Designing a minibinder against a DUF2787 domain-containing protein

The target was a DUF2787 domain-containing protein from Gammaproteobacteria.

Target sequence: MNSVITRYECISLSQNLQSYISALIDLAAVPEHAERIALNFRHSAYHANKKGPHPLEVHLTRLDNSQVWKITTMTSFAFPDDSSSELEVELYFNFNHQWFYQPDIDRCELNRPEVIDLFHSWQRALLKVFRTGGFDSFAISTINRSAQTTA

Starting binder: MSLAELLRNSFKTDLEAFSAILQIMKSLPPEEAREFFEEVKREFKENNPKFWKRYSKYLEARLEP

In silico complex, binder last:
């Protein structure tokens, strides 16, 4: 049974969110030697009509074949307006380097109270999406070690 | 001037305004938080539509049980 670390210094994942992610890692049957993975969650209609849950990407790492995963980043994507044809980063939480990013705000510290507030509200919205089955497409990919130099 | 109007004009960044609004909503009983949210919606949707597009769903998420 896989598990996901819930405490990241100033931010904690809800136990329910950890449970959804760990169950999906179990279901995906990650290869024993894969130490870095990316989970991609989508609502298939969002790209077509810009309605519904925004795509979510979660990067995780572990030591060797451990069953304990640590989240390195969580990223939400969105079309910036109704006329846009391309997704852009909406929210970016980097737990490994302790940074936060969103459009029109330069990178800032993850431990700022307003960033922590935003994360917790965003997490409540994500939990509703998971609970109601709003993500209808799920993909997992492995990340090679040569890519570990990316921020 | 309404409290929502004051909050819209009191902060350097939209993220700070979001945090302040959220903290007020957390301090209120559920019915009052919903009433305050509607006041914020009326003020920001017209006067700072970028804020509303970016943060409204995260304010709405706070209203759910």
């Amino acid at each position: 049974m896989n598990s996901v670390i819930t405490r990241y210094e100033c931010i904690s994942l809800s136990q329910n969110l950890q449970s959804y992610i760990s169950a999906l890692i179990d279901l995906a049957a990650v290869p024993e030697h894969a130490e870095r993975i990316a989970l991609n969650f989508r609502h298939s209609a969002y790209h077509a009509n810009k309605k519904g849950p925004h795509p979510l990407e979660v990067h995780l790492t572990r030591l060797d074949n451990s069953q304990v995963w640590k989240i390195t980043t969580m990223t939400s994507f969105a079309f910036p307006d109704d006329s846009s044809s391309e997704l852009e980063v909406e929210l970016y939480f980097n737990f490994n380097h302790q940074w936060f990013y969103q459009p029109d705000i330069d990178r800032c510290e993850l431990n700022r109270p307003e960033v922590i507030d935003l994360f917790h509200s965003w997490q409540r919205a994500l939990l509703k999406v998971f609970r109601t089955g709003g993500f209808d497409s799920f993909a997992i990919s492995t990340i090679n070690r040569s890519a570990q130099t990316t921020a | 001037m309404s409290l929502a109007e004051l909050l819209r004009n009191s902060f350097k960044t939209d993220l700070e305004a979001f945090s302040a609004i959220l903290q007020i909503m957390k301090s209120l009983p559920p019915e009052e938080a919903r009433e305050f949210f509607e006041e914020v919606k009326r003020e920001f949707k017209e006067n700072n539509p970028k804020f509303w597009k970016r943060y409204s769903k995260y304010l709405e998420a706070r209203l759910e049980p």

All structures and binding outcomes described here were predicted by a model, and none was measured.

The first round changed R to G at binder position 62, in helix 4, where the arginine lay close to the target's R124. I'd call this replacement a predicted winner for binding. The glycine only grazed target S121, so the gain probably came from removing repulsion between positive charges. G62 was kept.

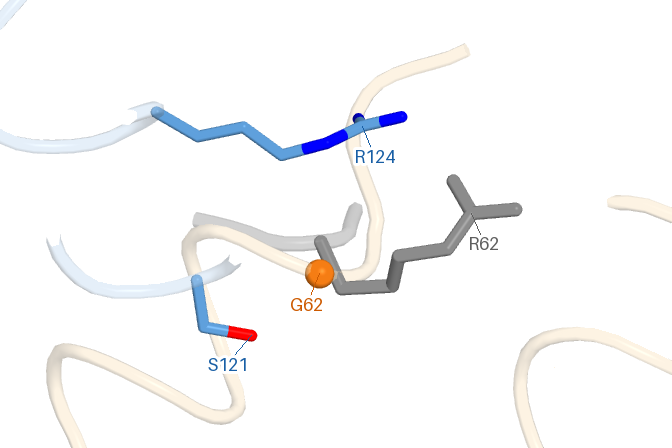
R to G at position 62, with the old side chain gray, the new residue orange and target S121 and R124 blue. The close-ups each come from a single predicted structure, whose polar contacts are dashed; the discussion ignores those that don't recur across predictions.

Round 2 changed L to I at position 7, in helix 1, and S to G at position 56, in helix 4. Neither original residue had steady contact with the target. Per the model, the pair probably left recognition intact. The new residues made no lasting contact either, and they were not kept.

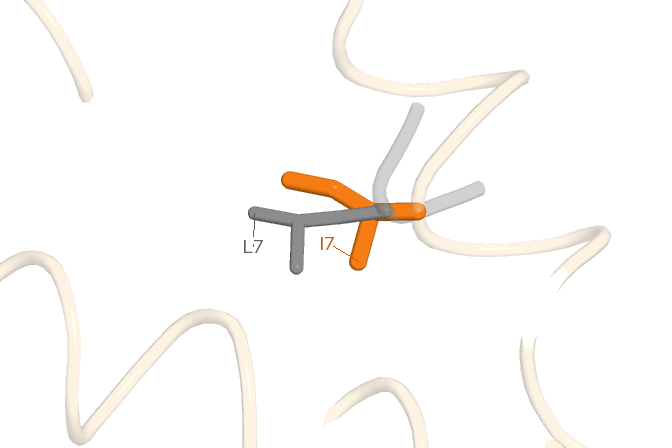
L to I at position 7, with no target residue near enough to draw.

Round 3 changed L to V at position 22, G to V at position 62 and E to L at position 64. L22, in helix 2, had rested against target D117, G62 had grazed target S121, and E64, in the terminal loop, had made a backbone hydrogen bond to target R124. Compared with the best design so far, the set produced tighter predicted binding. The valines touched the target only lightly, while L64 kept the backbone bond and lay against target R124 and K128. Leucine may suit the hydrocarbon stems of these charged side chains, although its share of the gain was not isolated. All three replacements were carried forward.

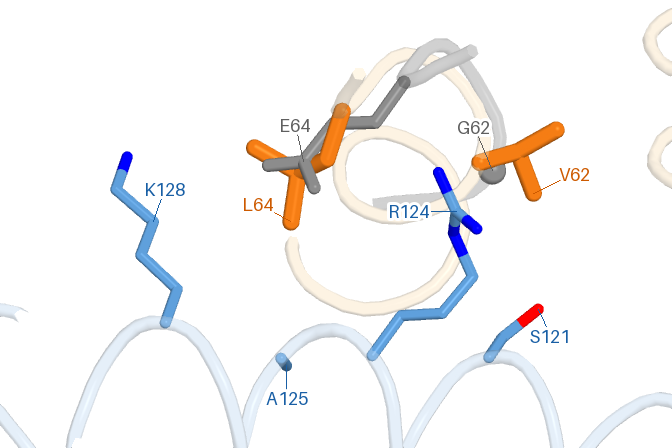
E to L at position 64 and G to V at position 62, beside target S121, R124, A125 and K128.

Round 4 changed E to D at position 16, in helix 2, and R to E at position 54, in helix 4. E16 had sat near the like-charged target E114. R54 had formed a salt bridge with target D104 and leaned on target P103, hydrogen bonding to its backbone. On the prediction, I'd call the pair a heavy loser, and it was dropped. D16 still faced a like charge, and E54, despite a hydrogen bond to target Q102, now did too, at D104. Turning attraction into repulsion was the likelier cause.

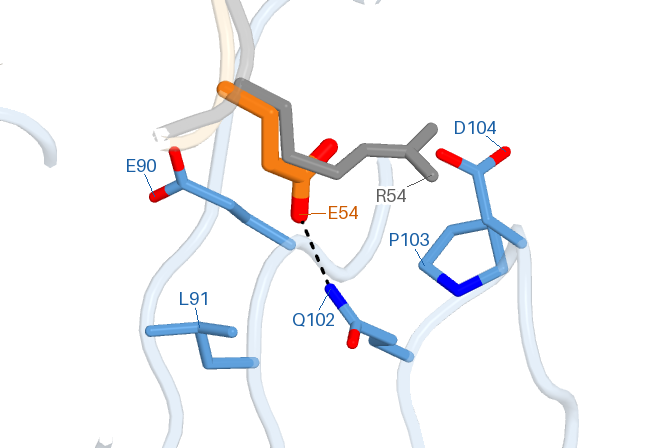
R to E at position 54, near target Q102, P103 and D104.

Round 5 changed V to Q at position 22, where valine had brushed target D117 and S121. According to the model, this probably impaired recognition, so V22 stayed. The glutamine pressed against D117 and hydrogen bonded to its backbone and to S121, but binder L64 lost its packing against target R124. The new bonds may not have repaid the cost of stripping water from a polar side chain.

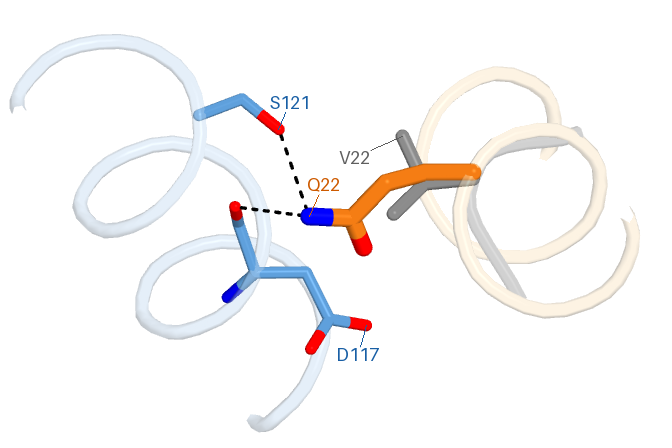
V to Q at position 22, beside target D117 and S121.

Round 6 changed L to I at position 15 and F to Y at position 18, both in helix 2. L15 had nestled among target I105, E114 and L118, and F18 had also touched L118. Relative to the best design so far, the pair gave much looser predicted binding and was discarded. I15 traded target L118 for V115, while Y18 added contact with target D117 and a hydrogen bond to target S121. Binder Y58 lost its backbone bond to that serine, suggesting that the new hydroxyl competed for it.

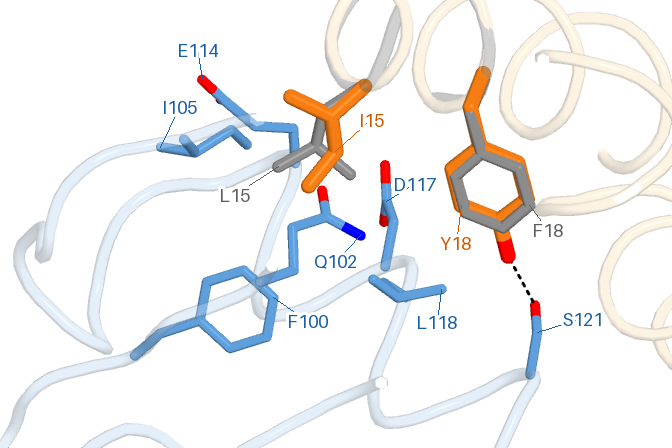
L to I at position 15 and F to Y at position 18, with target I105, E114, D117, L118 and S121.

Round 7 changed E to R at position 16, near target E114, and R to V at position 54, where arginine had held target P103 and D104. I'd call this pair a predicted loser by a wide margin, and it was not kept. R16 gained a salt bridge to E114 but approached the positive target R112, and V54 scarcely reached the target. As in round 4, losing R54 was a plausible cause, though position 16 changed both times.

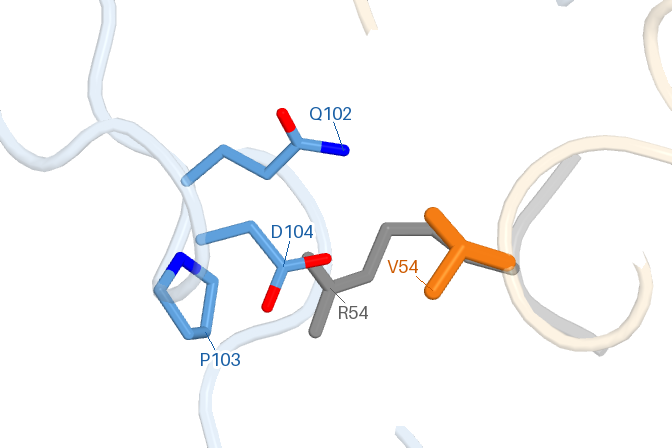
R to V at position 54, with target Q102, P103 and D104.

Round 8 changed T to S at position 13, V to K at position 62 and L to D at position 64. T13, in a loop, had no steady target contact, V62 had brushed target S121 and R124, and L64 had lain against target R124 and K128. The model indicated that the set probably impaired recognition severely, and it was dropped. S13 remained off the interface, K62 leaned on S121, and D64 exchanged nonpolar packing for a salt bridge to K128. That exchange, or the return of positive charge near R124, could explain the loss.

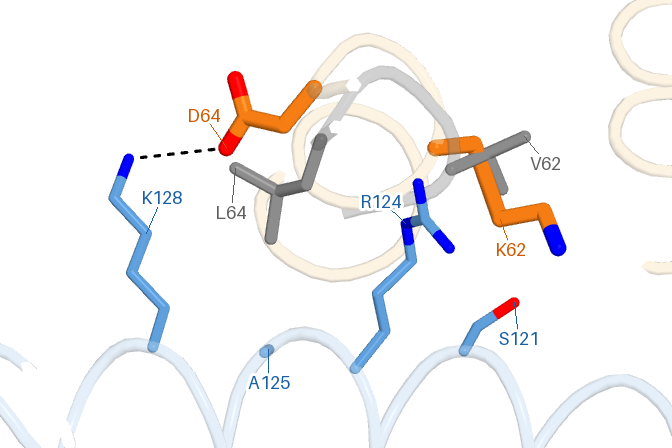
L to D at position 64 and V to K at position 62, near target S121, R124, A125 and K128.

Round 9 changed Q to M at position 23, in helix 2, where glutamine had hydrogen bonded to target D117. Against the best design so far, this produced looser computed binding, so Q23 stayed. Methionine found no steady contact. It is similar in size but cannot donate a side-chain hydrogen bond, which suggests that the bond mattered.

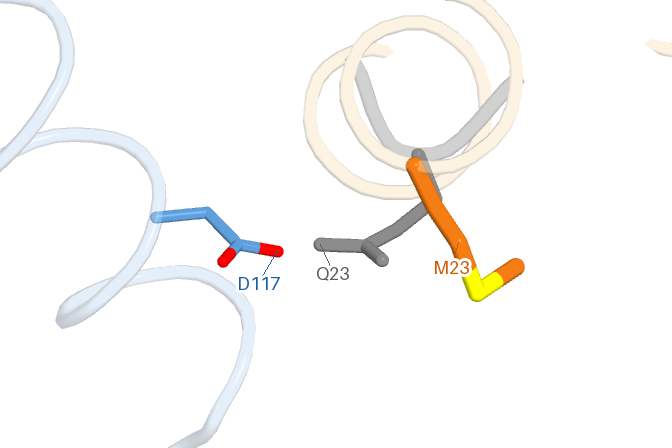
Q to M at position 23, beside target D117.

Round 10 changed only L to I at position 15, the residue lying against target I105, E114 and L118. I'd call this neutral for predicted binding, and L15 was retained. Isoleucine again swapped target L118 for V115, apparently a fair exchange of nonpolar contacts. The loss in round 6 therefore pointed to Y18, alone or in combination with I15.

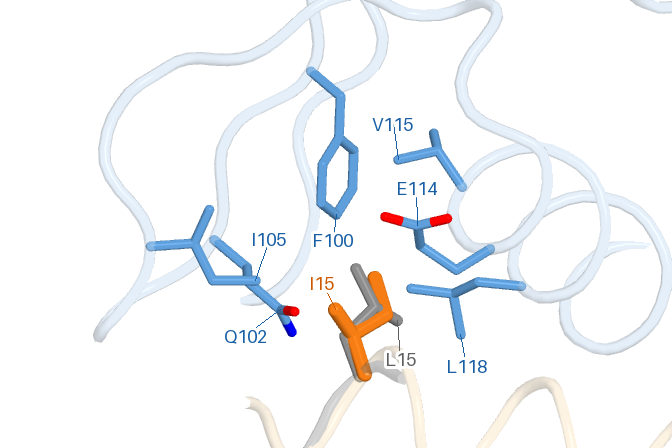
L to I at position 15, among target I105, E114, V115 and L118.

Round 11 changed S to N at position 19, V to Y at position 22 and Y to V at position 55. S19, in helix 2, had fitted against target E114 and hydrogen bonded to target D117, which V22 had brushed. Y55, in helix 4, had bonded to target Q102 and touched target L118. Per the model, recognition probably suffered greatly, and the set was rejected. The binder could not be placed reliably, so no new contacts could explain the result. Crowding at positions 19 and 22 and a gap at 55 were possibilities.

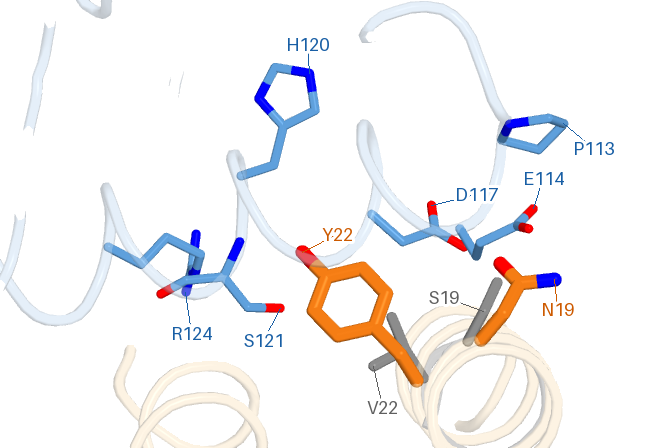
S to N at position 19 and V to Y at position 22, overlaid on the earlier design's pose near target E114, D117, H120 and S121.

Round 12 changed L to F at position 15, K to M at position 57 and Y to L at position 58. L15 had occupied the patch around target I105, and K57 had skimmed target G52 and H54. Y58, in helix 4, had lain against target L91, L118, W122 and A125, hydrogen bonding to target E90 and, through its backbone, to target S121. Predicted binding was far looser than for the best design so far, which was retained. The model found no dependable arrangement for the complex. Losing the well-connected tyrosine was a reasonable suspect, but it was not tested alone.

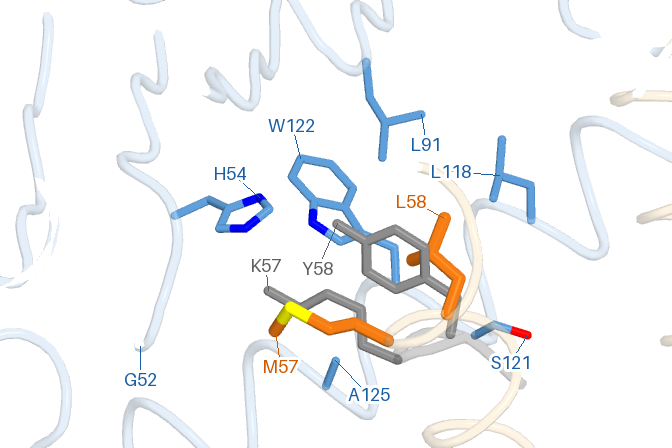
Y to L at position 58 and K to M at position 57, with target H54, L91, L118, W122 and A125.

Round 13 changed S to G at position 19 and K to N at position 50. S19 had hydrogen bonded to target D117, and K50, in helix 4, had formed a salt bridge with target D104. I'd call the pair a loser for modelled binding, and it was set aside. G19 made only faint contact and N50 none that lasted. A new salt bridge from binder K26 to D117 apparently did not compensate.

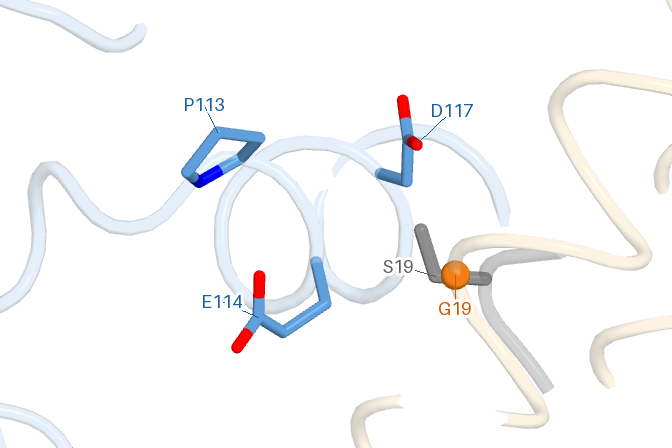
S to G at position 19, near target P113, E114 and D117.

Round 14 changed L to A at position 15, K to L at position 53 and V to I at position 62. L15 had touched target I105, E114 and L118, K53 in helix 4 had skimmed target residues F79 to D82, and V62 had brushed target S121 and R124. By the model's account, the set probably weakened recognition sharply, and it was dropped. L53 settled against target D81 and I62 against S121, but A15 no longer reached L118. Binder K50 also lost its salt bridge, and binder R54 its bond to target P103. These losses seemingly outweighed the added packing.

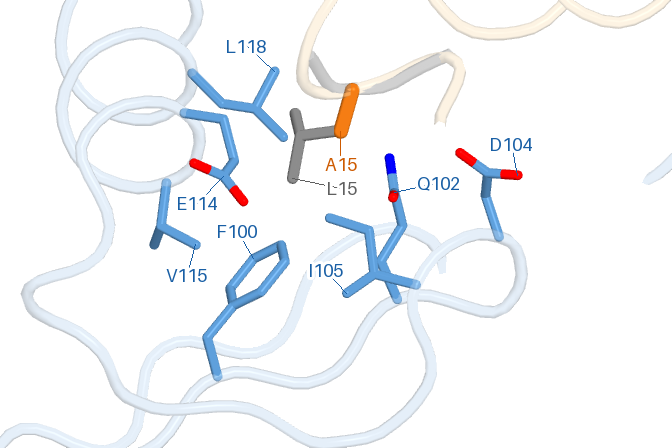
L to A at position 15, with target I105, E114, V115 and L118.

Round 15 changed L to I at position 6, in helix 1, and E to A at position 35, in helix 3. Neither original residue had steadily touched the target. Compared with the best design so far, the pair produced tighter predicted binding and was kept. The new residues also lay off the interface, so contacts did not explain the gain. An effect on the binder's own fold was possible, since alanine favors helices.

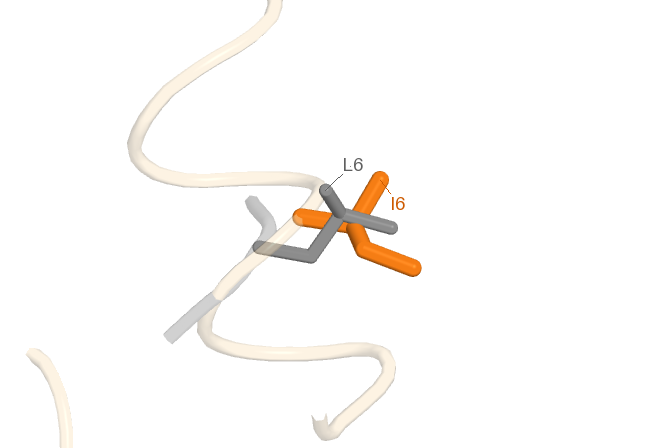
L to I at position 6, with no target residue near enough to draw.

Round 16 changed L to E at position 15, where leucine had sat among target I105, E114 and L118. I'd call this a heavy loser for predicted binding, and it was rejected. No reliable placement emerged, but a charge would probably be poorly tolerated on this largely nonpolar patch, especially a negative one beside E114.

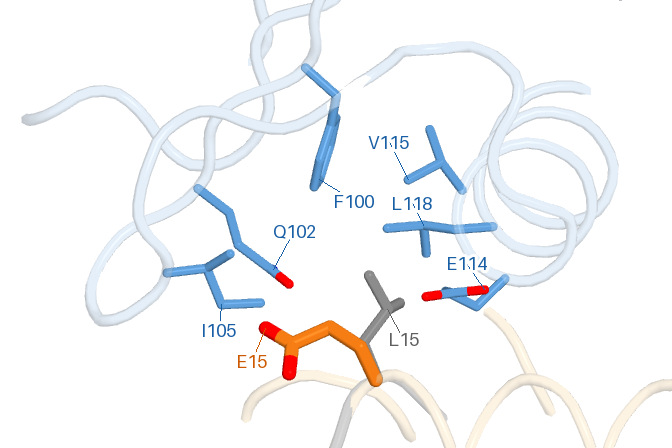
L to E at position 15, overlaid on the earlier design's pose among target I105, E114, V115 and L118.

The best design overall came from round 15. It carried I6, V22, A35, V62 and L64, had a confidently modelled interface, and was predicted to bind far better than the starting design.

Final binder: MSLAEILRNSFKTDLEAFSAIVQIMKSLPPEEARAFFEEVKREFKENNPKFWKRYSKYLEAVLLP

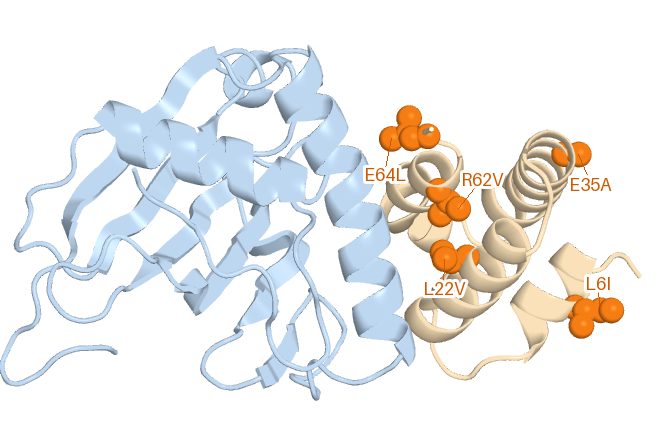
The final complex, with the target pale blue, the binder pale orange and side chains that differ from the start as orange spheres.

The predictions favored an interface carried by binder helices 2 and 4, with L15, F18, Y55 and Y58 gathered around target L118. Position 15 accepted leucine or isoleucine but not glutamate, and the aromatic residues appeared worth keeping, although they were replaced only in combinations. Around this core, the favored binder offered the hydrogen bond donors S19 and Q23 to target D117, and the positive K50 and R54 to target D104. Nonpolar residues were favored as a group at positions 22, 62 and 64. The predictions argued against placing like charges near target D104 or R124, shrinking the core side chains, or adding polar groups at binder positions 18 and 22, even when those groups made new hydrogen bonds.